Reshaping a minibinder for mu-crystallin

The starting design is a 79-residue minibinder that lays its last strand alongside a strand of its target, the ketimine reductase mu-crystallin of jawed vertebrates. The structures and binding effects described here are all computed, and none has been measured.

The target sequence is: LRMNDPPVLIGADVVKKALQFEKLVPVLEKALADVSSGKEGGVVQPLRTMMSLEKYSGFLGIMPAYSSTDDILATKLLTFYQQKTSSTIPSHQATVLLFDPSNGCLKAIMDGKVITDKRTAAVSAIATKFLKPTNLEVLCILGSGAQAYSHYEIFTEMFPFKEVRVWSRNRKSAEAFADSFPGDIQVCSSAKEAVVGADVIVTVTMATEPVLFGEWVKPGAHINGM

The starting binder is: MRKLRYPRYGHITFDDGNTRVTFYDADGNRYEVDLGDDPDDDFSEEDREEVRDFLRRSGLPEIDLTNFPKNTTIHFLLI

The two are predicted to dock like this:
Amino acid sequence: LRMNDPPVLIGADVVKKALQFEKLVPVLEKALADVSSGKEGGVVQPLRTMMSLEKYSGFLGIMPAYSSTDDILATKLLTFYQQKTSSTIPSHQATVLLFDPSNGCLKAIMDGKVITDKRTAAVSAIATKFLKPTNLEVLCILGSGAQAYSHYEIFTEMFPFKEVRVWSRNRKSAEAFADSFPGDIQVCSSAKEAVVGADVIVTVTMATEPVLFGEWVKPGAHINGM
Amino acid sequence: MRKLRYPRYGHITFDDGNTRVTFYDADGNRYEVDLGDDPDDDFSEEDREEVRDFLRRSGLPEIDLTNFPKNTTIHFLLI
């Protein structure tokens, strides 16, 4: 019995530095292959549990998983509050708990936001690699928030795009996105301008109505939706 | 095959006038639903409309799924 080993606290800055795409991608590819292999893959991932907090129009989500091949036991805890109570507290927050699978002891408490952002972009990139688009010259990103940054980073690291286009309803946000990277990024005046002729399209606008229409899409294109 | 499990991830392919949705449930079961005019699977039209509504409502609100050209693929991941 190990009674005096408290869990390690791992904050967002530490996670951001430690979780490099070069290391994340191979681990995630294996995990996704294990999930797709059914029982033989050794992943147990129940449906997420969502509990409403009616008083606050909020939710608590619980997303446990166990990989028998890697011997990893973890869960993500998500809170989401539709109405912000403060300008500095995000509406979405996430924490990841890591357990010792042999005895159930809690080993670590990690920031979940950075993990979520990076793994989401990595899954999109892995899917693009797996589905083998024949043309990888033009990348189109619809949106300019945190997910747009993550997707730009991994897609331009993984694939030899020659042209990158961005569009956002808020043009200043798209310009800030383009200015934050050393590569050339075309800020388009419309979603259509960004999409026409693109080989890979990423939709990360968080819009609740369509911003991408099929008639704009080049035959053979690959789209990553959220 | 009465109820479809809500998928967490999957992809949609378009070919020869058919739209095929492939997704996996929490137990790893693979589902493939043809949303086209002449489907070759065991799903009812009510099941197909449920899948269309699910994709439109909760999975892919940013994308109008009509009029996509052949040989395009949409990968989706529900957060």

The binder's N71, T73, H75 and L77 form backbone hydrogen bonds along the target from G220 to G225. Just upstream, the binder's loop from L60 to P69 lies across target residues between T203 and G225. Every swap is made in the binder, on the working design, meaning the best one so far. Residues numbered above 79 always belong to the target.

Do R5K, A26V and E62L hurt or help binding? R5 grazes the target's L47, A26 rests on it, and E62 hydrogen bonds to T203, T205 and nearby backbone. The prediction is that they hurt. K5 and V26 find no lasting partner, while L62 keeps its backbone bonds to V211 and L212 but cannot make the polar side-chain ones. Any of these losses could contribute.

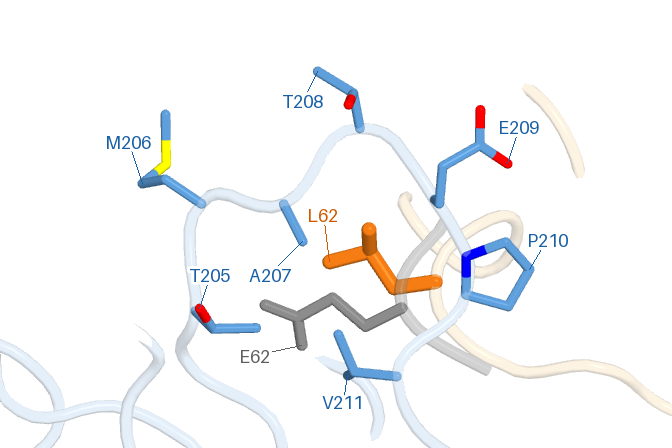
E62L near target T205, A207 and V211, with the old side chain gray, the new one orange and the target's residues blue. These views use one predicted model apiece and draw its polar contacts as dashes; some don't hold up in repeat predictions, and the text doesn't count them.

What do I63H and H75Y do to affinity? I63 sits against T203 and L212, and H75 against A127. They lower the predicted affinity. Y75 keeps the old contacts, but H63 loses its footing and the binder shifts. Polar histidine may be a poor fit beside the greasy L212, though the swaps are not separated here.

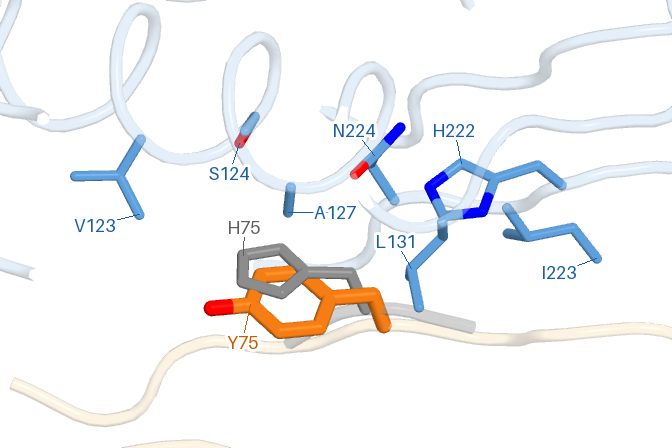
H75Y beside target V123, S124, A127 and L131.

How well does the binder bind after I63A alone, which trims the side chain lying on T203 and L212? Probably less well, according to the prediction. Alanine makes no lasting contact, the binder shifts again, and its L60 and P61 leave G225 and T208. A sizeable hydrophobic side chain here seems to hold the loop in place.

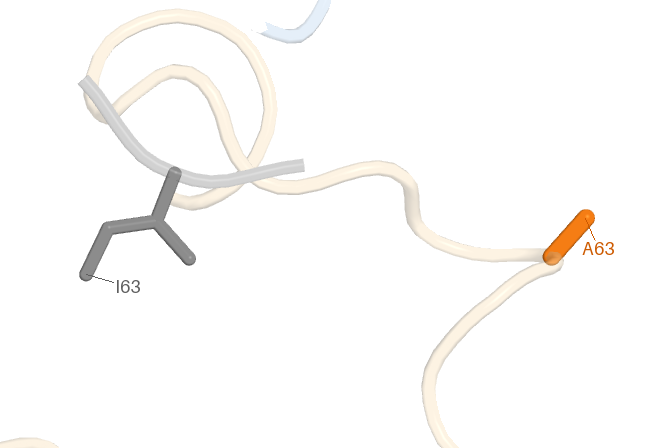
I63A, with the old binder laid onto the new pose and no target residue close enough to draw.

With E62R, N67Y and H75S, does the binder hold on any differently? E62 bonds around T205, N67 brushes G214 and E215, and H75 lies on A127. Not really: the modelled hold is about the same, and the working design stays. R62 bonds to the backbone of T205, A207 and M226, Y67 settles on G214 and E215, and S75 bonds to H222 and N224. Gains may offset losses, but a negative charge at 62 looks dispensable.

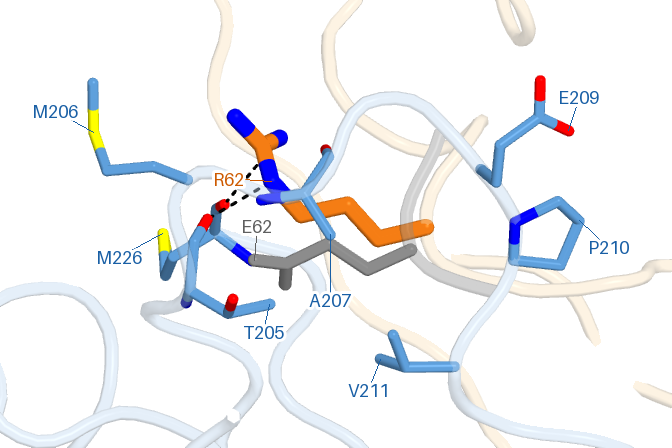
E62R among target T205, A207 and M226.

Do E62I and T73Q help or hurt? Besides the polar network of E62, this touches T73, whose backbone pairs with A221 and I223. They are predicted to hurt. I62 leans on A207 without side-chain hydrogen bonds, and Q73 reaches L131 but loses the A221 pairing. The binder's N71 also releases G220, so fraying at this end of the strand may be part of the cost.

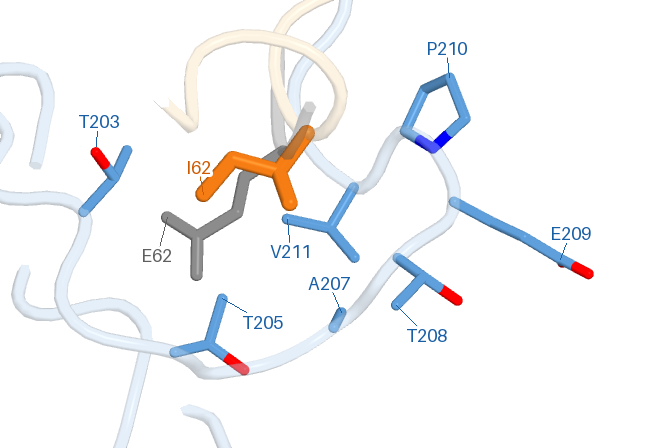
E62I near target T203, T205 and A207.

What happens to affinity with E62A and F68Y? E62 reaches toward T205, and F68 covers G214, V217 and I223. Nothing meaningful: computed affinity holds steady, and neither swap is kept. Y68 covers the same patch, while A62 retains only its backbone bonds to V211 and L212. Unless tyrosine is compensating, glutamate's many side-chain contacts are worth less than they appear.

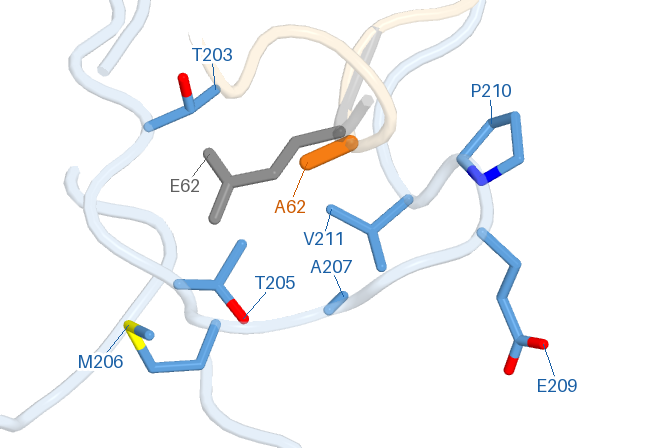
E62A near target T205, P210 and V211.

After Y6Q, S44T and K70P, how well does it bind? Y6 and S44 have no stable target contact, and K70 only skims P219 and G220. It is expected to bind better, and all three swaps enter the working design. Q6 now rests on the target's L47, while T44 and P70 add no contacts. That new packing may help, as may a loop stiffened by proline, but neither is tested alone.

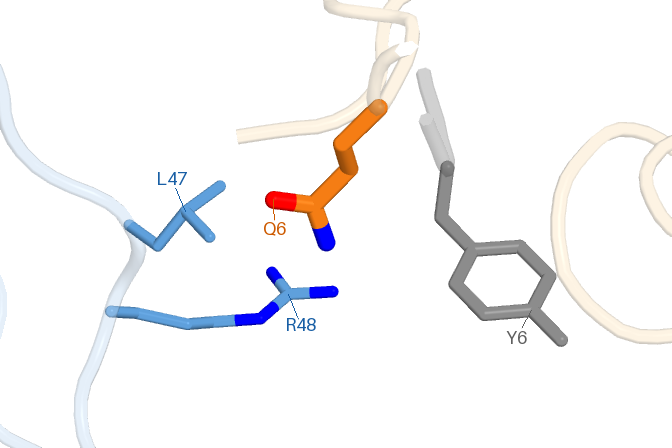
Y6Q beside target L47 and R48.

Do E62I, T73L and I74A change the binder's hold? E62 bonds around T205, T73 pairs with the target strand, and I74 presses against I223. Yes, the predicted hold is far weaker. The binder cannot be placed reliably, so there are no new contacts to read. Shrinking I74 while altering both its neighbor and the loop may remove too much support at once.

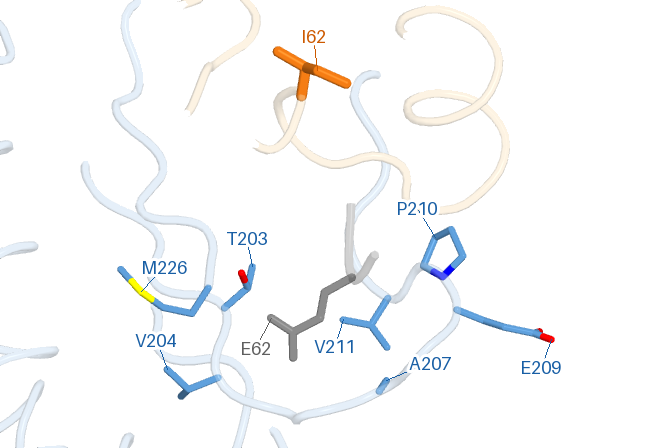
E62I near target T203, V204 and A207, with the variant laid onto the earlier design's pose.

Do F68W and H75F hurt or help? F68 lies over G214, V217 and I223, and H75 meets the target's helix at A127. They help in the prediction, and both join the working design. W68 extends its patch to L212, and F75 spreads onto V123 and S124 with its backbone pairing intact. Both rings plausibly bury more of a largely nonpolar surface, though their shares are unknown.

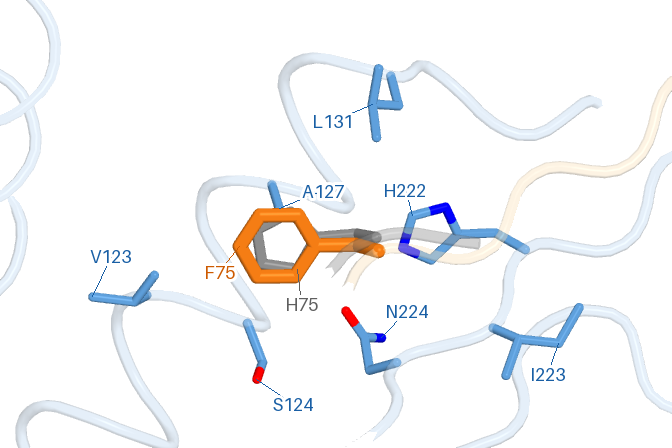
H75F beside target V123, S124 and A127.

What do E62L, I63P and N67R do to affinity? E62 pairs with V211 and L212, I63 nestles against T203 and L212, and N67 is at the fringe by E215. They lower the computed affinity sharply. R67 gains a backbone bond to E215, but L62 and P63 lose contact, and the binder's D64 lets go of L212. Proline restricts the backbone and lacks an amide hydrogen, so it may well distort this stretch.

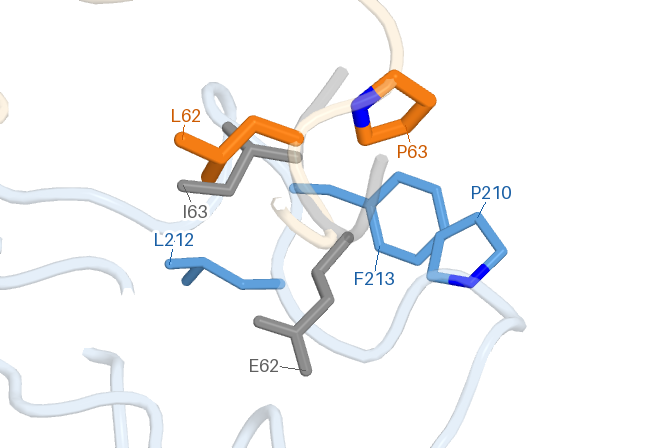
E62L and I63P near target P210, L212 and F213, with the old binder laid onto the new pose.

How well does it bind after P61R and N67L? P61 rests on T208, and N67 has only a glancing contact with G214 and E215. Much less well, the prediction says. R61 and L67 touch the same residues as before, so the contacts do not explain the drop. Losing proline's rigidity is one possibility.

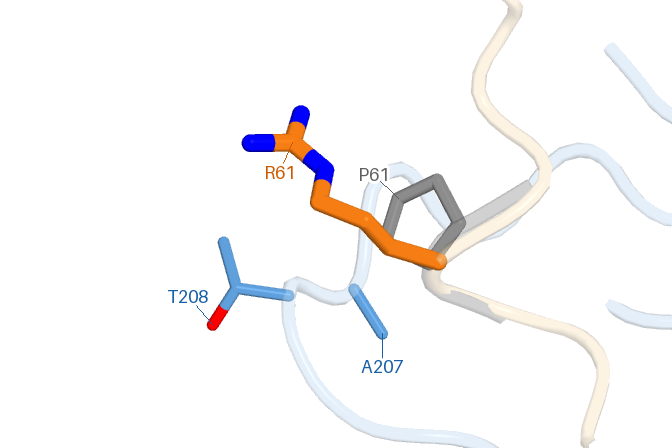
P61R beside target A207 and T208.

Does the binder hold on differently with P69W and L77S? P69 sits on V217 and P219, while L77 lies against T120 and V123 and pairs with G225. Yes, it loses much of its modelled hold. W69 keeps only P219, and S77 hardly reaches V123 or G225. Tryptophan may be too bulky for this turn, and serine too short to span the gap to the helix.

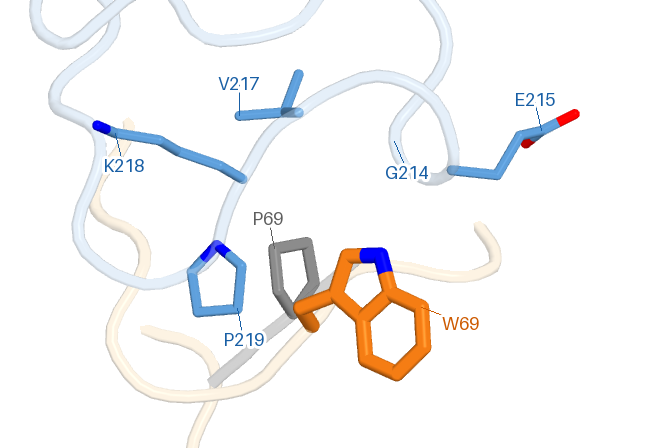
P69W near target V217, K218 and P219.

Do G59T and W68H help or hurt? G59 just brushes M226, whereas W68 spans L212, G214, V217 and I223. They hurt predicted binding. T59 gains a hydrogen bond to the G225 backbone, but H68 touches only G214. A smaller, more polar ring probably leaves the hydrophobic patch poorly covered, although T59 could share the blame.

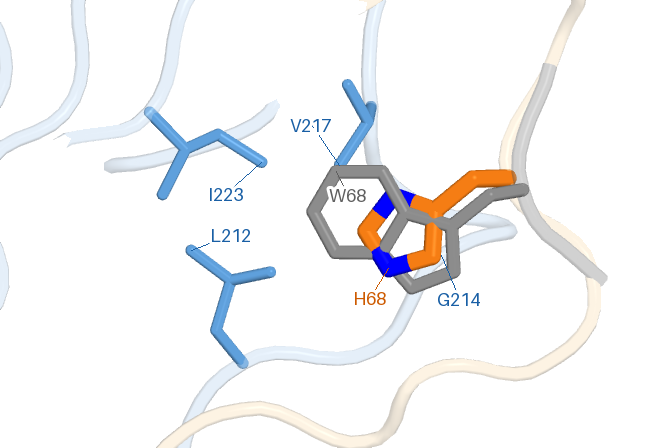
W68H with target L212, G214, V217 and I223.

What does A26G do to affinity, given that A26 now only grazes the target's V35 and Q45? Nothing meaningful is predicted, and alanine stays. G26 still skims V35, and contacts reshuffle around the binder's Q6 and R8. This methyl group seems to contribute little.

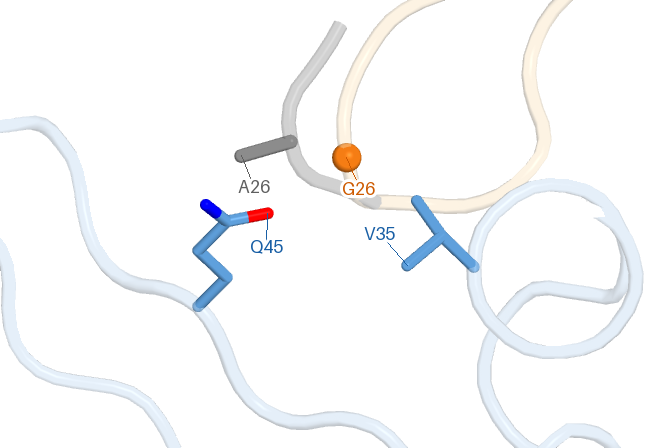
A26G near target V35 and Q45.

How well does it bind after I63L, another change to the side chain on T203 and L212? Probably about as well as before, by the prediction, so isoleucine remains. Leucine meets the same residues. Set beside the alanine result, this suggests that hydrophobic bulk matters more here than the exact branching.

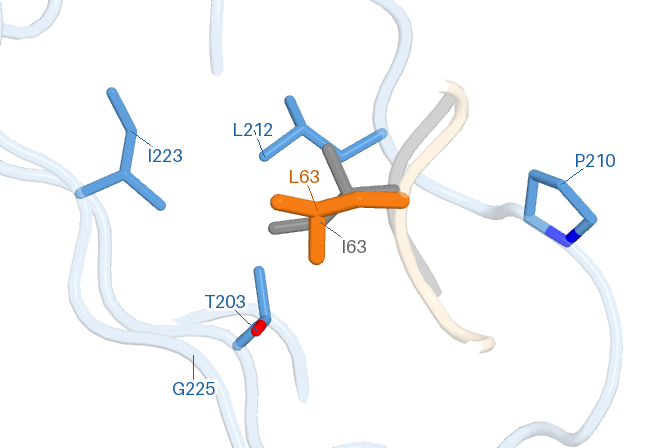
I63L beside target T203 and L212.

With N71L and T73D, is the hold any different? The backbone of N71 bonds to G220, and that of T73 to A221 and I223. Yes, it is predicted to be far weaker, and no reliable bound arrangement emerges. Aspartate favors strands much less than threonine does, and leucine gives up asparagine's ability to support a turn. Either could upset the pairing.

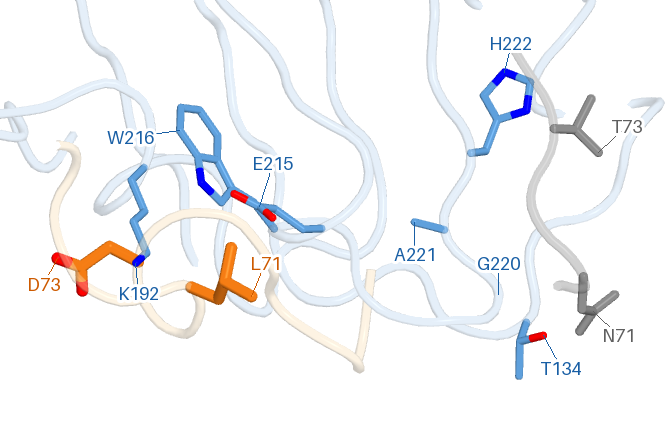
N71L and T73D near target G220, A221 and H222, with the variant laid onto the earlier design's pose.

Does L77Q hurt or help, replacing the leucine against T120 and V123? It is predicted to help, and it goes into the working design. Q77 keeps that packing and the backbone bond to G225, then adds hydrogen bonds to R119, S124 and the T120 backbone. Glutamine seems long enough to fill the space, with an amide tip that suits the polar groups around it.

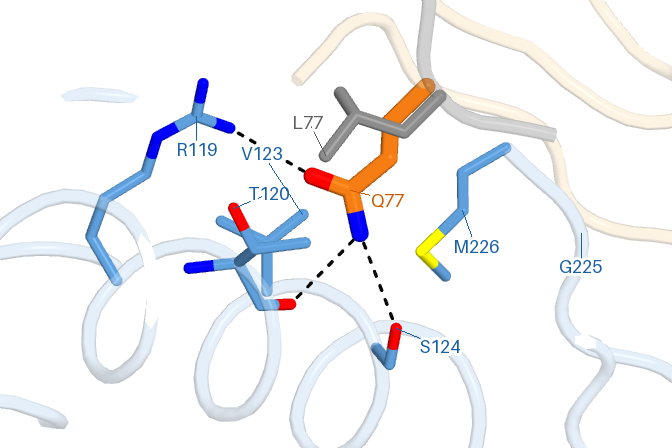
L77Q among target R119, T120, V123 and S124.

What does A26G do to affinity in this new setting, where A26 skims the target's Q45, P46 and L47? Computed affinity again holds steady, and the swap is not kept. G26 lightly touches the target's V43 and Q45, consistent with a position on the interface's margin.

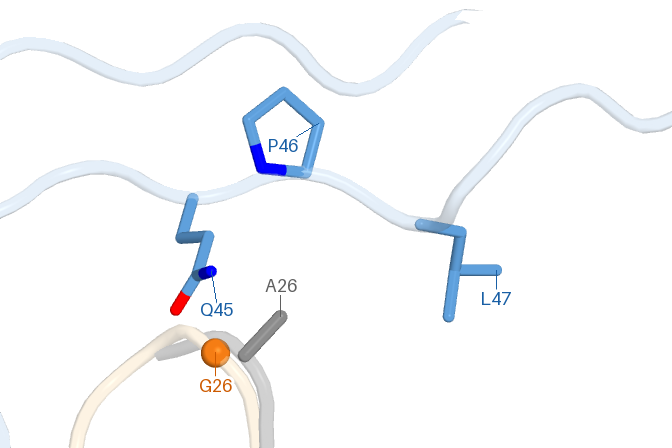
A26G near target Q45, P46 and L47.

The best design overall carries Y6Q, S44T, F68W, K70P, H75F and L77Q. It is predicted to bind far better than the start, with a confidently modelled interface.

Its sequence is: MRKLRQPRYGHITFDDGNTRVTFYDADGNRYEVDLGDDPDDDFTEEDREEVRDFLRRSGLPEIDLTNWPPNTTIFFQLI

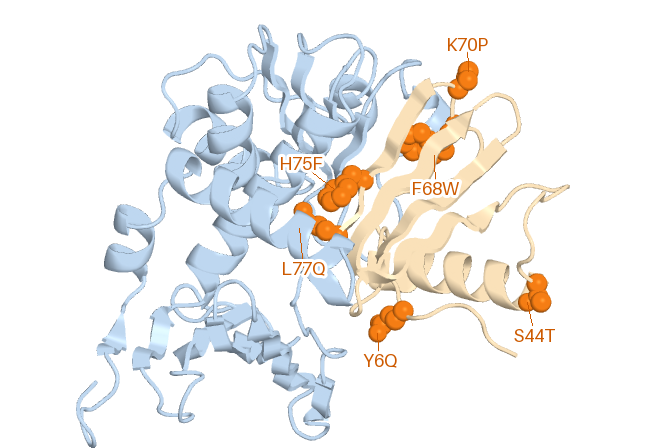
The whole final complex, with the target pale blue, the binder pale orange and the side chains that differ from the start as orange spheres.

For this target, the predictions favor a binder whose backbone pairs with G220 through G225 and with V211 and L212. On that frame they favor isoleucine or leucine at binder position 63 against T203 and L212, and a large aromatic at 68 over V217 and I223. Facing the helix, they favor glutamine at 77, bonding to R119 and S124. Phenylalanine at 75 suits V123 and A127, though it only arrived together with tryptophan at 68.

Binder positions 26 and 62 look more forgiving, although every design with leucine or isoleucine at 62 fared worse, always alongside other swaps. The predictions argue against alanine at 63 and, from combined swaps only, against histidine or proline there, histidine at 68 and serine at 77. With the same caution, they favor keeping the binder's P61 and P69 and leaving N71, T73 and I74 intact at the start of the pairing strand.